User: How does this antibody Fv sit on its target, a sulfur carrier protein from Actinomycetota?

Target: MLEVVLNGEVVTIEAPTSISKLVDELKAPTNGVAVAVNREIVPRSKWDTFFLSDQDAIEVVTIFQGG

Starting design: VH: QVQLVQSGAEVKKPGSSVKVSCKASGGSGDNYLIGWVRQAPGQGLEWVGSVIRVSGLTNYARKFQGRVTITADKSSNIAYMELTSLRFEDTAVYYCARLNVVFPSFEGSTFEIEEEVWGQGTTVTVSS VL: QSALTQPPSASGSPGQSVTISCTGTYNDVEISDRISWYQQHAGKVPKLMIFEVSKRPSGVPDRFSGSKSGNTASLTVSGLQAEDEADYYCSSKVVSELQMVFGGGTKLTVL

A model of the two together, with the target as the first chain:
Amino acid sequence: MLEVVLNGEVVTIEAPTSISKLVDELKAPTNGVAVAVNREIVPRSKWDTFFLSDQDAIEVVTIFQGG
Amino acid sequence: QVQLVQSGAEVKKPGSSVKVSCKASGGSGDNYLIGWVRQAPGQGLEWVGSVIRVSGLTNYARKFQGRVTITADKSSNIAYMELTSLRFEDTAVYYCARLNVVFPSFEGSTFEIEEEVWGQGTTVTVSS
Amino acid sequence: QSALTQPPSASGSPGQSVTISCTGTYNDVEISDRISWYQQHAGKVPKLMIFEVSKRPSGVPDRFSGSKSGNTASLTVSGLQAEDEADYYCSSKVVSELQMVFGGGTKLTVL
């Protein structure tokens, strides 16, 4: 198990967990979110091979326009 | 209603720096992104970079990487764009725009969506 | 970095329809739902006309419509009126990269 900070909240996740797996478990649209790990944006092309570490600070964010 | 008010016009010399401000007022919530877009005279719109207000997370267009710094002051609802090593081709109107952001979580998300809003623009003229 | 390609100009007579295309890459257009269209009158701030491919903000008349097929997004302006004469820009928010790209713009002339 890993302990990480997701959008400012401490959560426990399985080890190993890739960014792809995290996005999937959040049920976030893969074409509609950005992911930063320790304040560095990780390109979508690397999500399948980027594995999270204990104490990682993760930001998952999407952009919406209202109307 | 959300409004974005930008700082006044600037006249700068080549090699100097400019810092443009963008103050958001009248909206609700802290969950927004400020994007910066410029338009040179007679030219199209060009994205410069963006900042997520709450976290300070940024990304910049590749052509500005190393010359631009975009920040957000959490205490005041003001975002800034600073462009250094100014060139004649940096002469443009610089706009800020506000977009909503959501932070997904395992417990679900509640968010308010407000319309996209643009500032009035700030003219930066680089002249020797 | 991807660019969006628009025709530099388009024209139509009052009452006609005009379609402006916006062609990009797979990442910028085909898989993106964050495609917008902006109207800009000379000397004015850009105004959002279409977001999320085909949605209209409040106050935008339904004669402005958007669509997408493959790598091409389209803005259709029907029932052309004189005030529609403006520059039109498409944009894509490449959210996974926290990026935004614009087309080169299309000058729409109402004859």

Model: All structures and outcomes here are computed, not measured. HC and LC mark the binder's heavy and light chains, each numbered sequentially. CDR-H3 pairs its backbone with target T62 and F64, while HC F106 lies against a largely hydrophobic patch around target L6 and L22. CDR-H2 covers target A36, R39, I41 and E59. The LC meets the target's N31 to V33 loop and its Q65 to G67 tail.

User: What do HC L57->F and HC N100->E do in the first trial?

Model: Together they are predicted to be deleterious. Both positions keep their partners, but neighbouring CDR-H2 residues lose hydrogen bonds to target R39 and E59 and contact with I41. The larger ring may displace the loop, though the glutamate could also contribute. The start remains the working design.

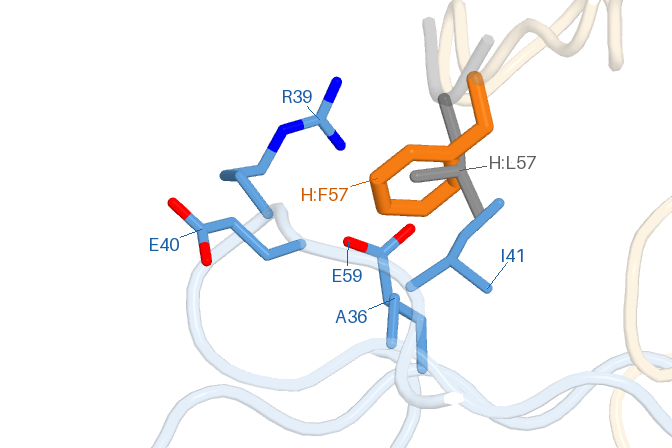
HC L57->F near target A36, R39, I41 and E59, with the old side chain gray, the new one orange and target residues blue. Here and below, any dashes link polar atoms that lie close in one sampled model; only those that persist from model to model count as bonds in the text.

User: What about HC F103->D, HC F111->I and LC S36->Y?

Model: This set is predicted to be strongly deleterious and is dropped. Beforehand, HC F103 rests on target N7 and V61, LC S36 hydrogen-bonds to target Q65, and HC F111 has no stable target partner. The variant cannot be placed reliably, so its contacts offer no explanation.

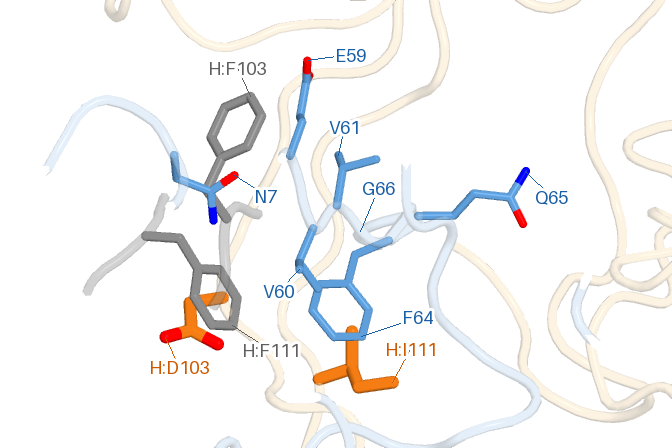
HC F103->D and HC F111->I, overlaid on the earlier pose near target N7, V61 and F64.

User: And HC L57->G alone?

Model: A strongly deleterious effect is predicted, so leucine stays. It covers target A36, R39, I41 and E59, whereas glycine only grazes R39. HC G56 also loses its backbone hydrogen bond to that arginine. Despite new contacts elsewhere, this surface appears to need a side chain covering it.

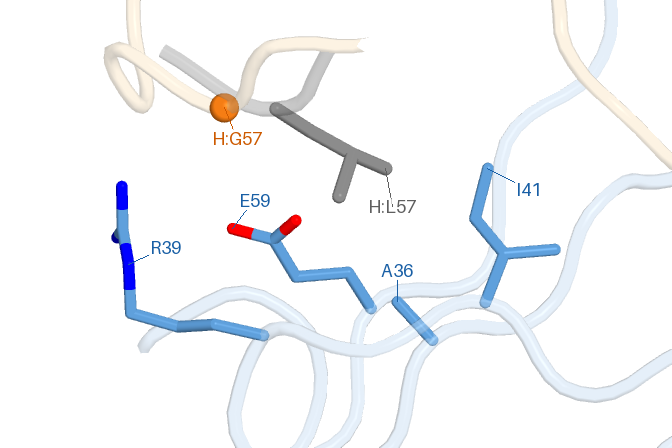
HC L57->G beside target A36, R39, I41 and E59.

User: How do HC L57->V, HC V102->T and HC P104->L fare?

Model: They are predicted to be neutral and are not kept. HC L104 adds packing against target A28, V33, V61 and T62, plus a backbone hydrogen bond with V60. However, HC V57 no longer reaches target E59, and HC T102 loses target F64. Gains and losses may cancel.

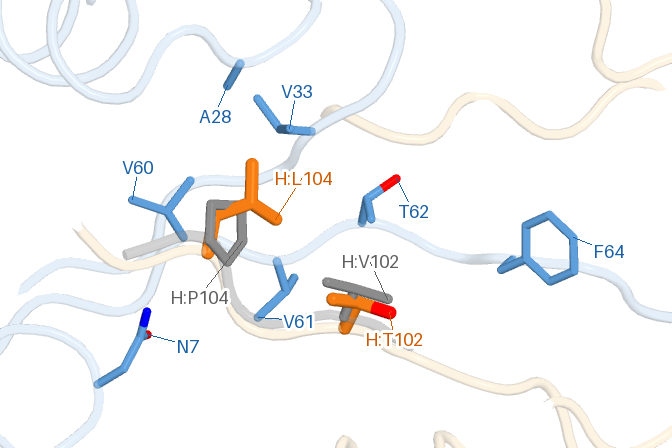
HC P104->L and HC V102->T among target A28, V33, V60, T62 and F64.

User: What happens with HC I52->Y and HC E114->S?

Model: The pair is predicted to be strongly deleterious, leaving the working design unchanged. HC I52 originally sits against target V61, and HC E114 only brushes target G66. Tyrosine might be too bulky there, but without a dependable pose for the variant, that is a guess.

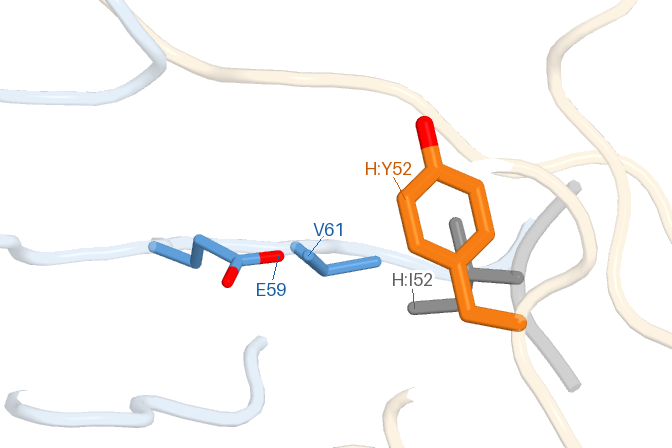
HC I52->Y beside target E59 and V61.

User: And HC P104->F with LC D33->L?

Model: This trial is predicted to be beneficial and becomes the working design. HC F104 keeps proline's contacts with target N7 and V60 and extends over A28, P29, V33 and T62. Unlike proline, it has a backbone NH, and it now pairs with target V60. LC L33 gives up aspartate's faint contact with target N31. Filling the nonpolar hollow plausibly drives the gain, although the replacements are not separated.

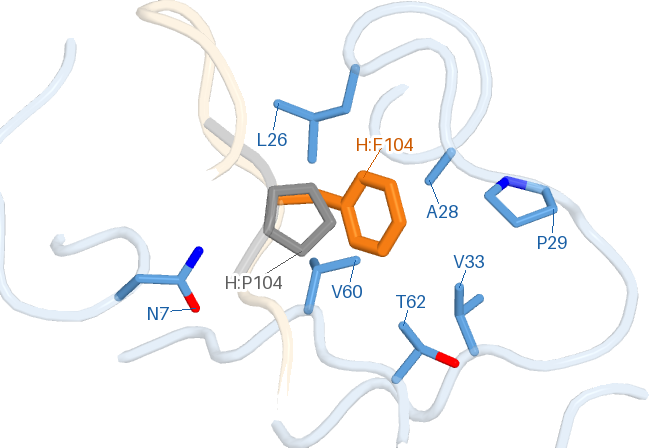
HC P104->F among target A28, P29, V33, V60 and T62.

User: What does LC F51->Y do?

Model: It is predicted to be beneficial and is carried forward. This framework ring stays against target Q65 and G66 but leaves G67, while LC Y38 gains a hydrogen bond to target Q65. The added hydroxyl shows no target bond of its own, so it may help indirectly by settling the tail.

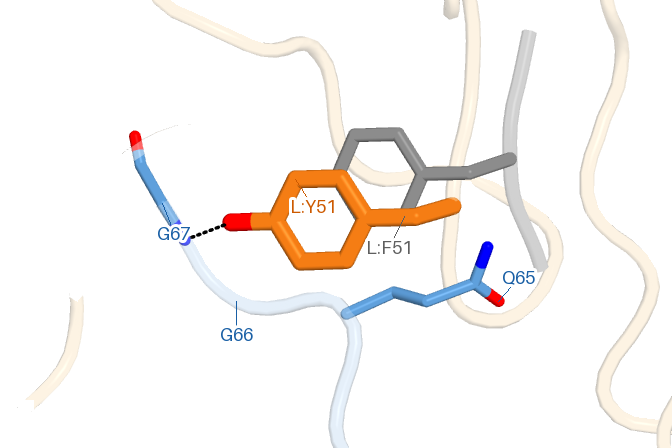
LC F51->Y beside target Q65, G66 and G67.

User: How about HC F106->W and LC S96->I?

Model: These are predicted to be deleterious, and neither is kept. Tryptophan occupies phenylalanine's patch but loses target E25. LC I96 still touches target R44, but lacks serine's hydrogen bonds to the target's V33 and R44 backbones and its contact with W47. Either a poorer ring fit or the lost bonds could be responsible.

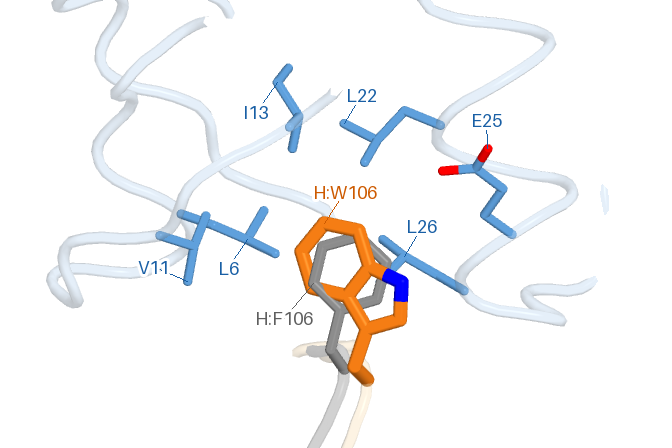
HC F106->W against target L6, V11, I13, L22, E25 and L26.

User: What follows from HC F104->Y and LC K93->L?

Model: The predicted effect is neutral, so the working design stands. Tyrosine preserves the ring's contacts and adds target L26. In CDR-L3, leucine forfeits lysine's hydrogen bonds to target T62 and I63 while resting on I63 and Q65. Extra packing may offset the missing bonds.

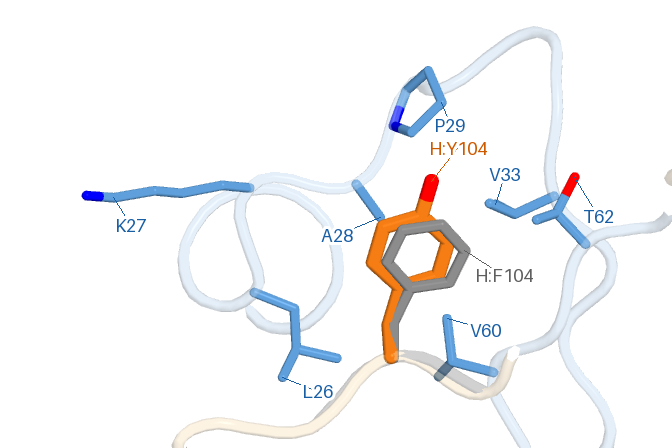
HC F104->Y among target L26, A28, P29, V33 and V60.

User: And HC N59->S, HC V102->I and LC K93->L?

Model: The combination is predicted to be beneficial, and all three join the working design. HC I102 retains the backbone pairing with target T62 and contact with F64, and now packs against T62 too. Beta-branched residues suit such strand pairing. HC S59 largely withdraws from target I41, and LC L93 keeps target I63 without lysine's hydrogen bonds. HC N100 gains bonds to the target's F64 and G66 backbones. A closer fit along this strand may explain the gain, but no single replacement can be credited.

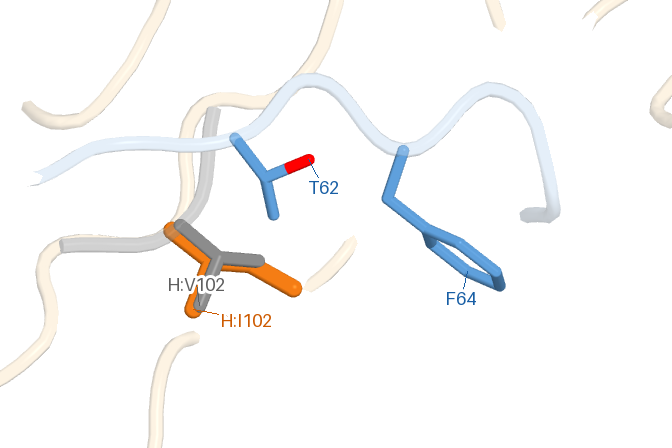
HC V102->I beside target T62 and F64.

User: What about HC L99->V, LC R34->Y and LC E97->L?

Model: They are predicted to be neutral and are left out. HC V99 keeps target I63 but loses Q65. LC Y34 only skims target G32 and T62, giving up arginine's hydrogen bonds to T62 and I63, while LC L97 gains target P43. The contacts do not clearly explain why those losses are tolerated.

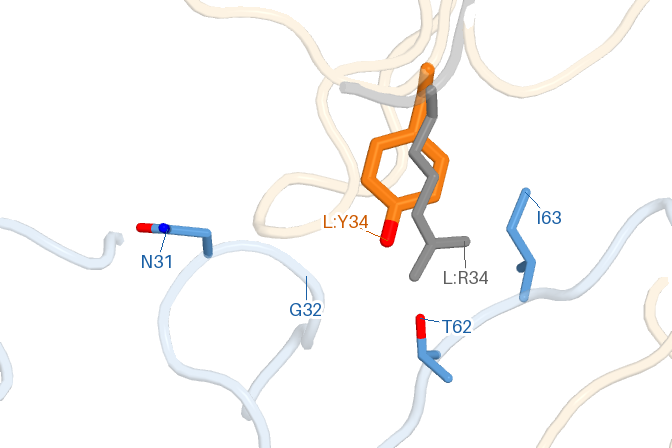
LC R34->Y near target N31, G32, T62 and I63.

User: And LC E97->L by itself?

Model: That too is predicted to be neutral, so glutamate stays. A glancing contact with target I41 gives way to packing against P43, which apparently adds little.

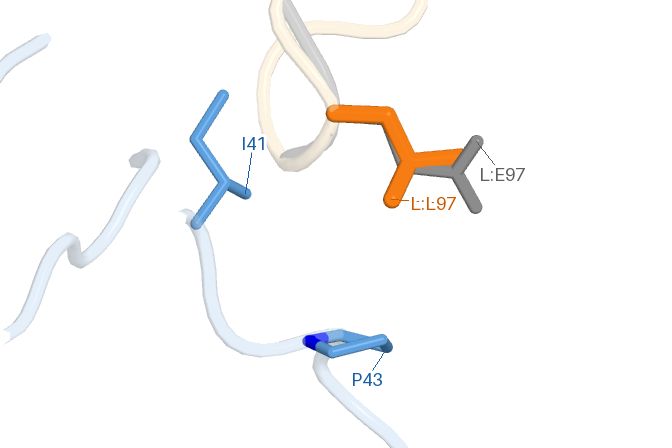
LC E97->L near target I41 and P43.

User: How do HC G56->K, LC S96->Q and LC L98->F do?

Model: The prediction is deleterious, and the set is discarded. HC K56 loses glycine's light touch on target R39, and HC S55 loses its bond to that arginine, perhaps because like charges repel. LC F98 keeps target I41 and I63 but loses A34. LC Q96 engages target N31 and R44 where serine now makes only faint contacts, seemingly without compensating.

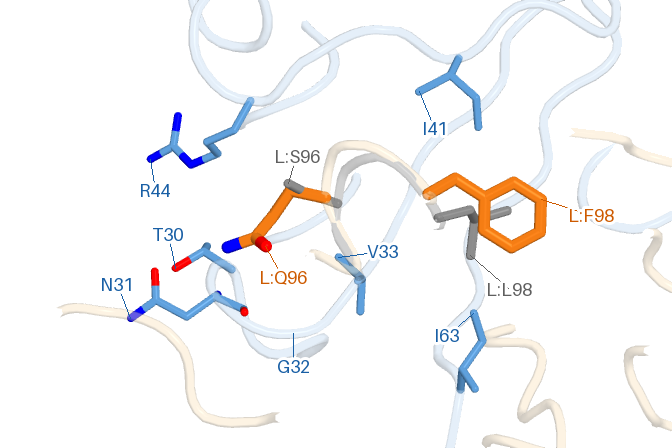
LC S96->Q and LC L98->F near target N31, I41, R44 and I63.

User: What about HC L57->I with LC L98->G?

Model: This pair is predicted to be deleterious, so both leucines remain. HC I57 loses target I41, while LC G98 scarcely reaches it and gives up target A34 and I63. Uncovering that hydrophobic isoleucine from both sides is a plausible cost, despite new contacts from CDR-L3 neighbours.

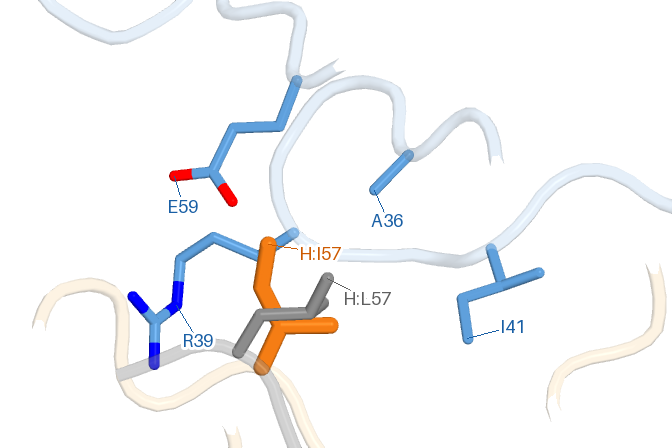
HC L57->I beside target A36, R39, I41 and E59.

User: And HC G56->P, HC F106->G and LC Y51->M?

Model: These are predicted to be strongly deleterious and are not adopted. HC G106 vacates the patch of target L6, V11, I13, L22 and E25, and merely grazes L26. HC P56 still brushes target R39, and LC M51 still meets target Q65 and G66. Losing the HC F106 ring is the likeliest cause, though it is not isolated.

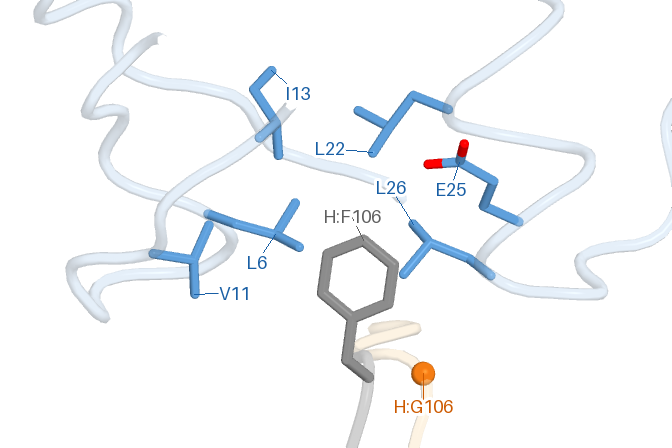
HC F106->G by target L6, V11, I13, L22, E25 and L26.

User: What does HC L99->V do alone?

Model: It is predicted to be neutral, and leucine is retained. The shorter side chain holds target I63 and releases Q65, perhaps at little cost because several other binder residues surround that glutamine.

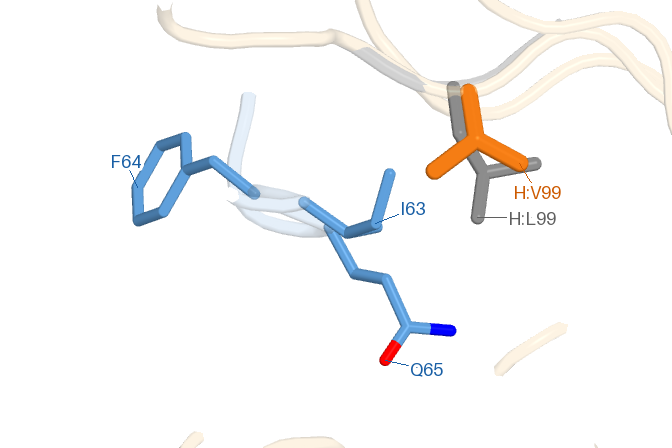
HC L99->V near target I63, F64 and Q65.

User: And HC E115->I?

Model: The replacement is predicted to be neutral and is not kept. Either side chain only grazes G67 at the target's very end, so charge here seems to matter little.

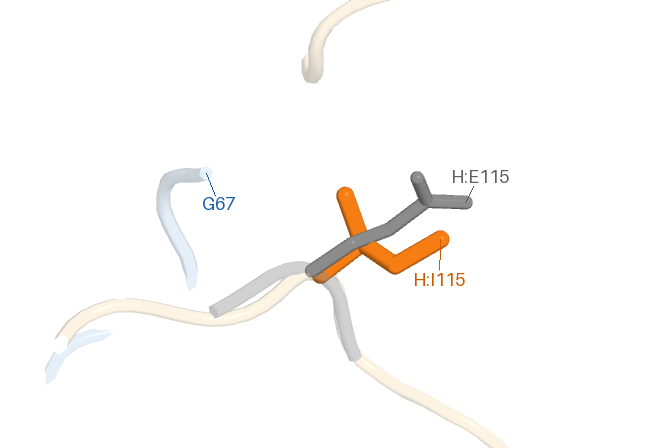
HC E115->I near target G67.

User: Which design is best overall?

Model: The working design with HC N59->S, HC V102->I, HC P104->F, LC D33->L, LC F51->Y and LC K93->L is predicted to be far better than the start, and its interface is modelled with confidence.

Final design: VH: QVQLVQSGAEVKKPGSSVKVSCKASGGSGDNYLIGWVRQAPGQGLEWVGSVIRVSGLTSYARKFQGRVTITADKSSNIAYMELTSLRFEDTAVYYCARLNVIFFSFEGSTFEIEEEVWGQGTTVTVSS VL: QSALTQPPSASGSPGQSVTISCTGTYNDVEISLRISWYQQHAGKVPKLMIYEVSKRPSGVPDRFSGSKSGNTASLTVSGLQAEDEADYYCSSLVVSELQMVFGGGTKLTVL

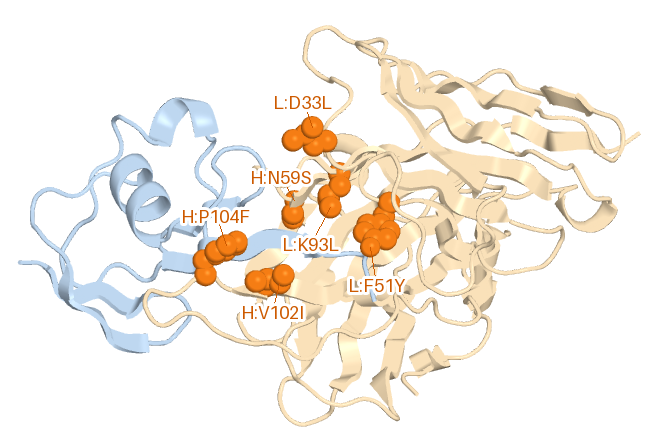
The final complex, with the target pale blue, the binder pale orange and side chains that differ from the start as orange spheres.

User: What does this target want from a binder?

Model: The predictions favor a CDR-H3 that pairs its backbone with target V60 to F64 and covers the nonpolar surfaces alongside. That means isoleucine at HC 102, an aromatic ring at HC 104 and phenylalanine at HC 106, although the evidence for each comes from combined replacements. They also favor leucines at HC 57 and LC 98 around target I41, and tyrosine at LC 51 beside the tail, where LC S36, LC Y38 and HC E116 hydrogen-bond to target Q65.

They argue against cutting HC 57 down to glycine, and probably HC 106 and LC 98 as well. Bulkier rings at those positions or at HC 52 appear only in deleterious combinations. Hydrophobic side chains at the fringe, at LC 97 or HC 115, bring no predicted gain.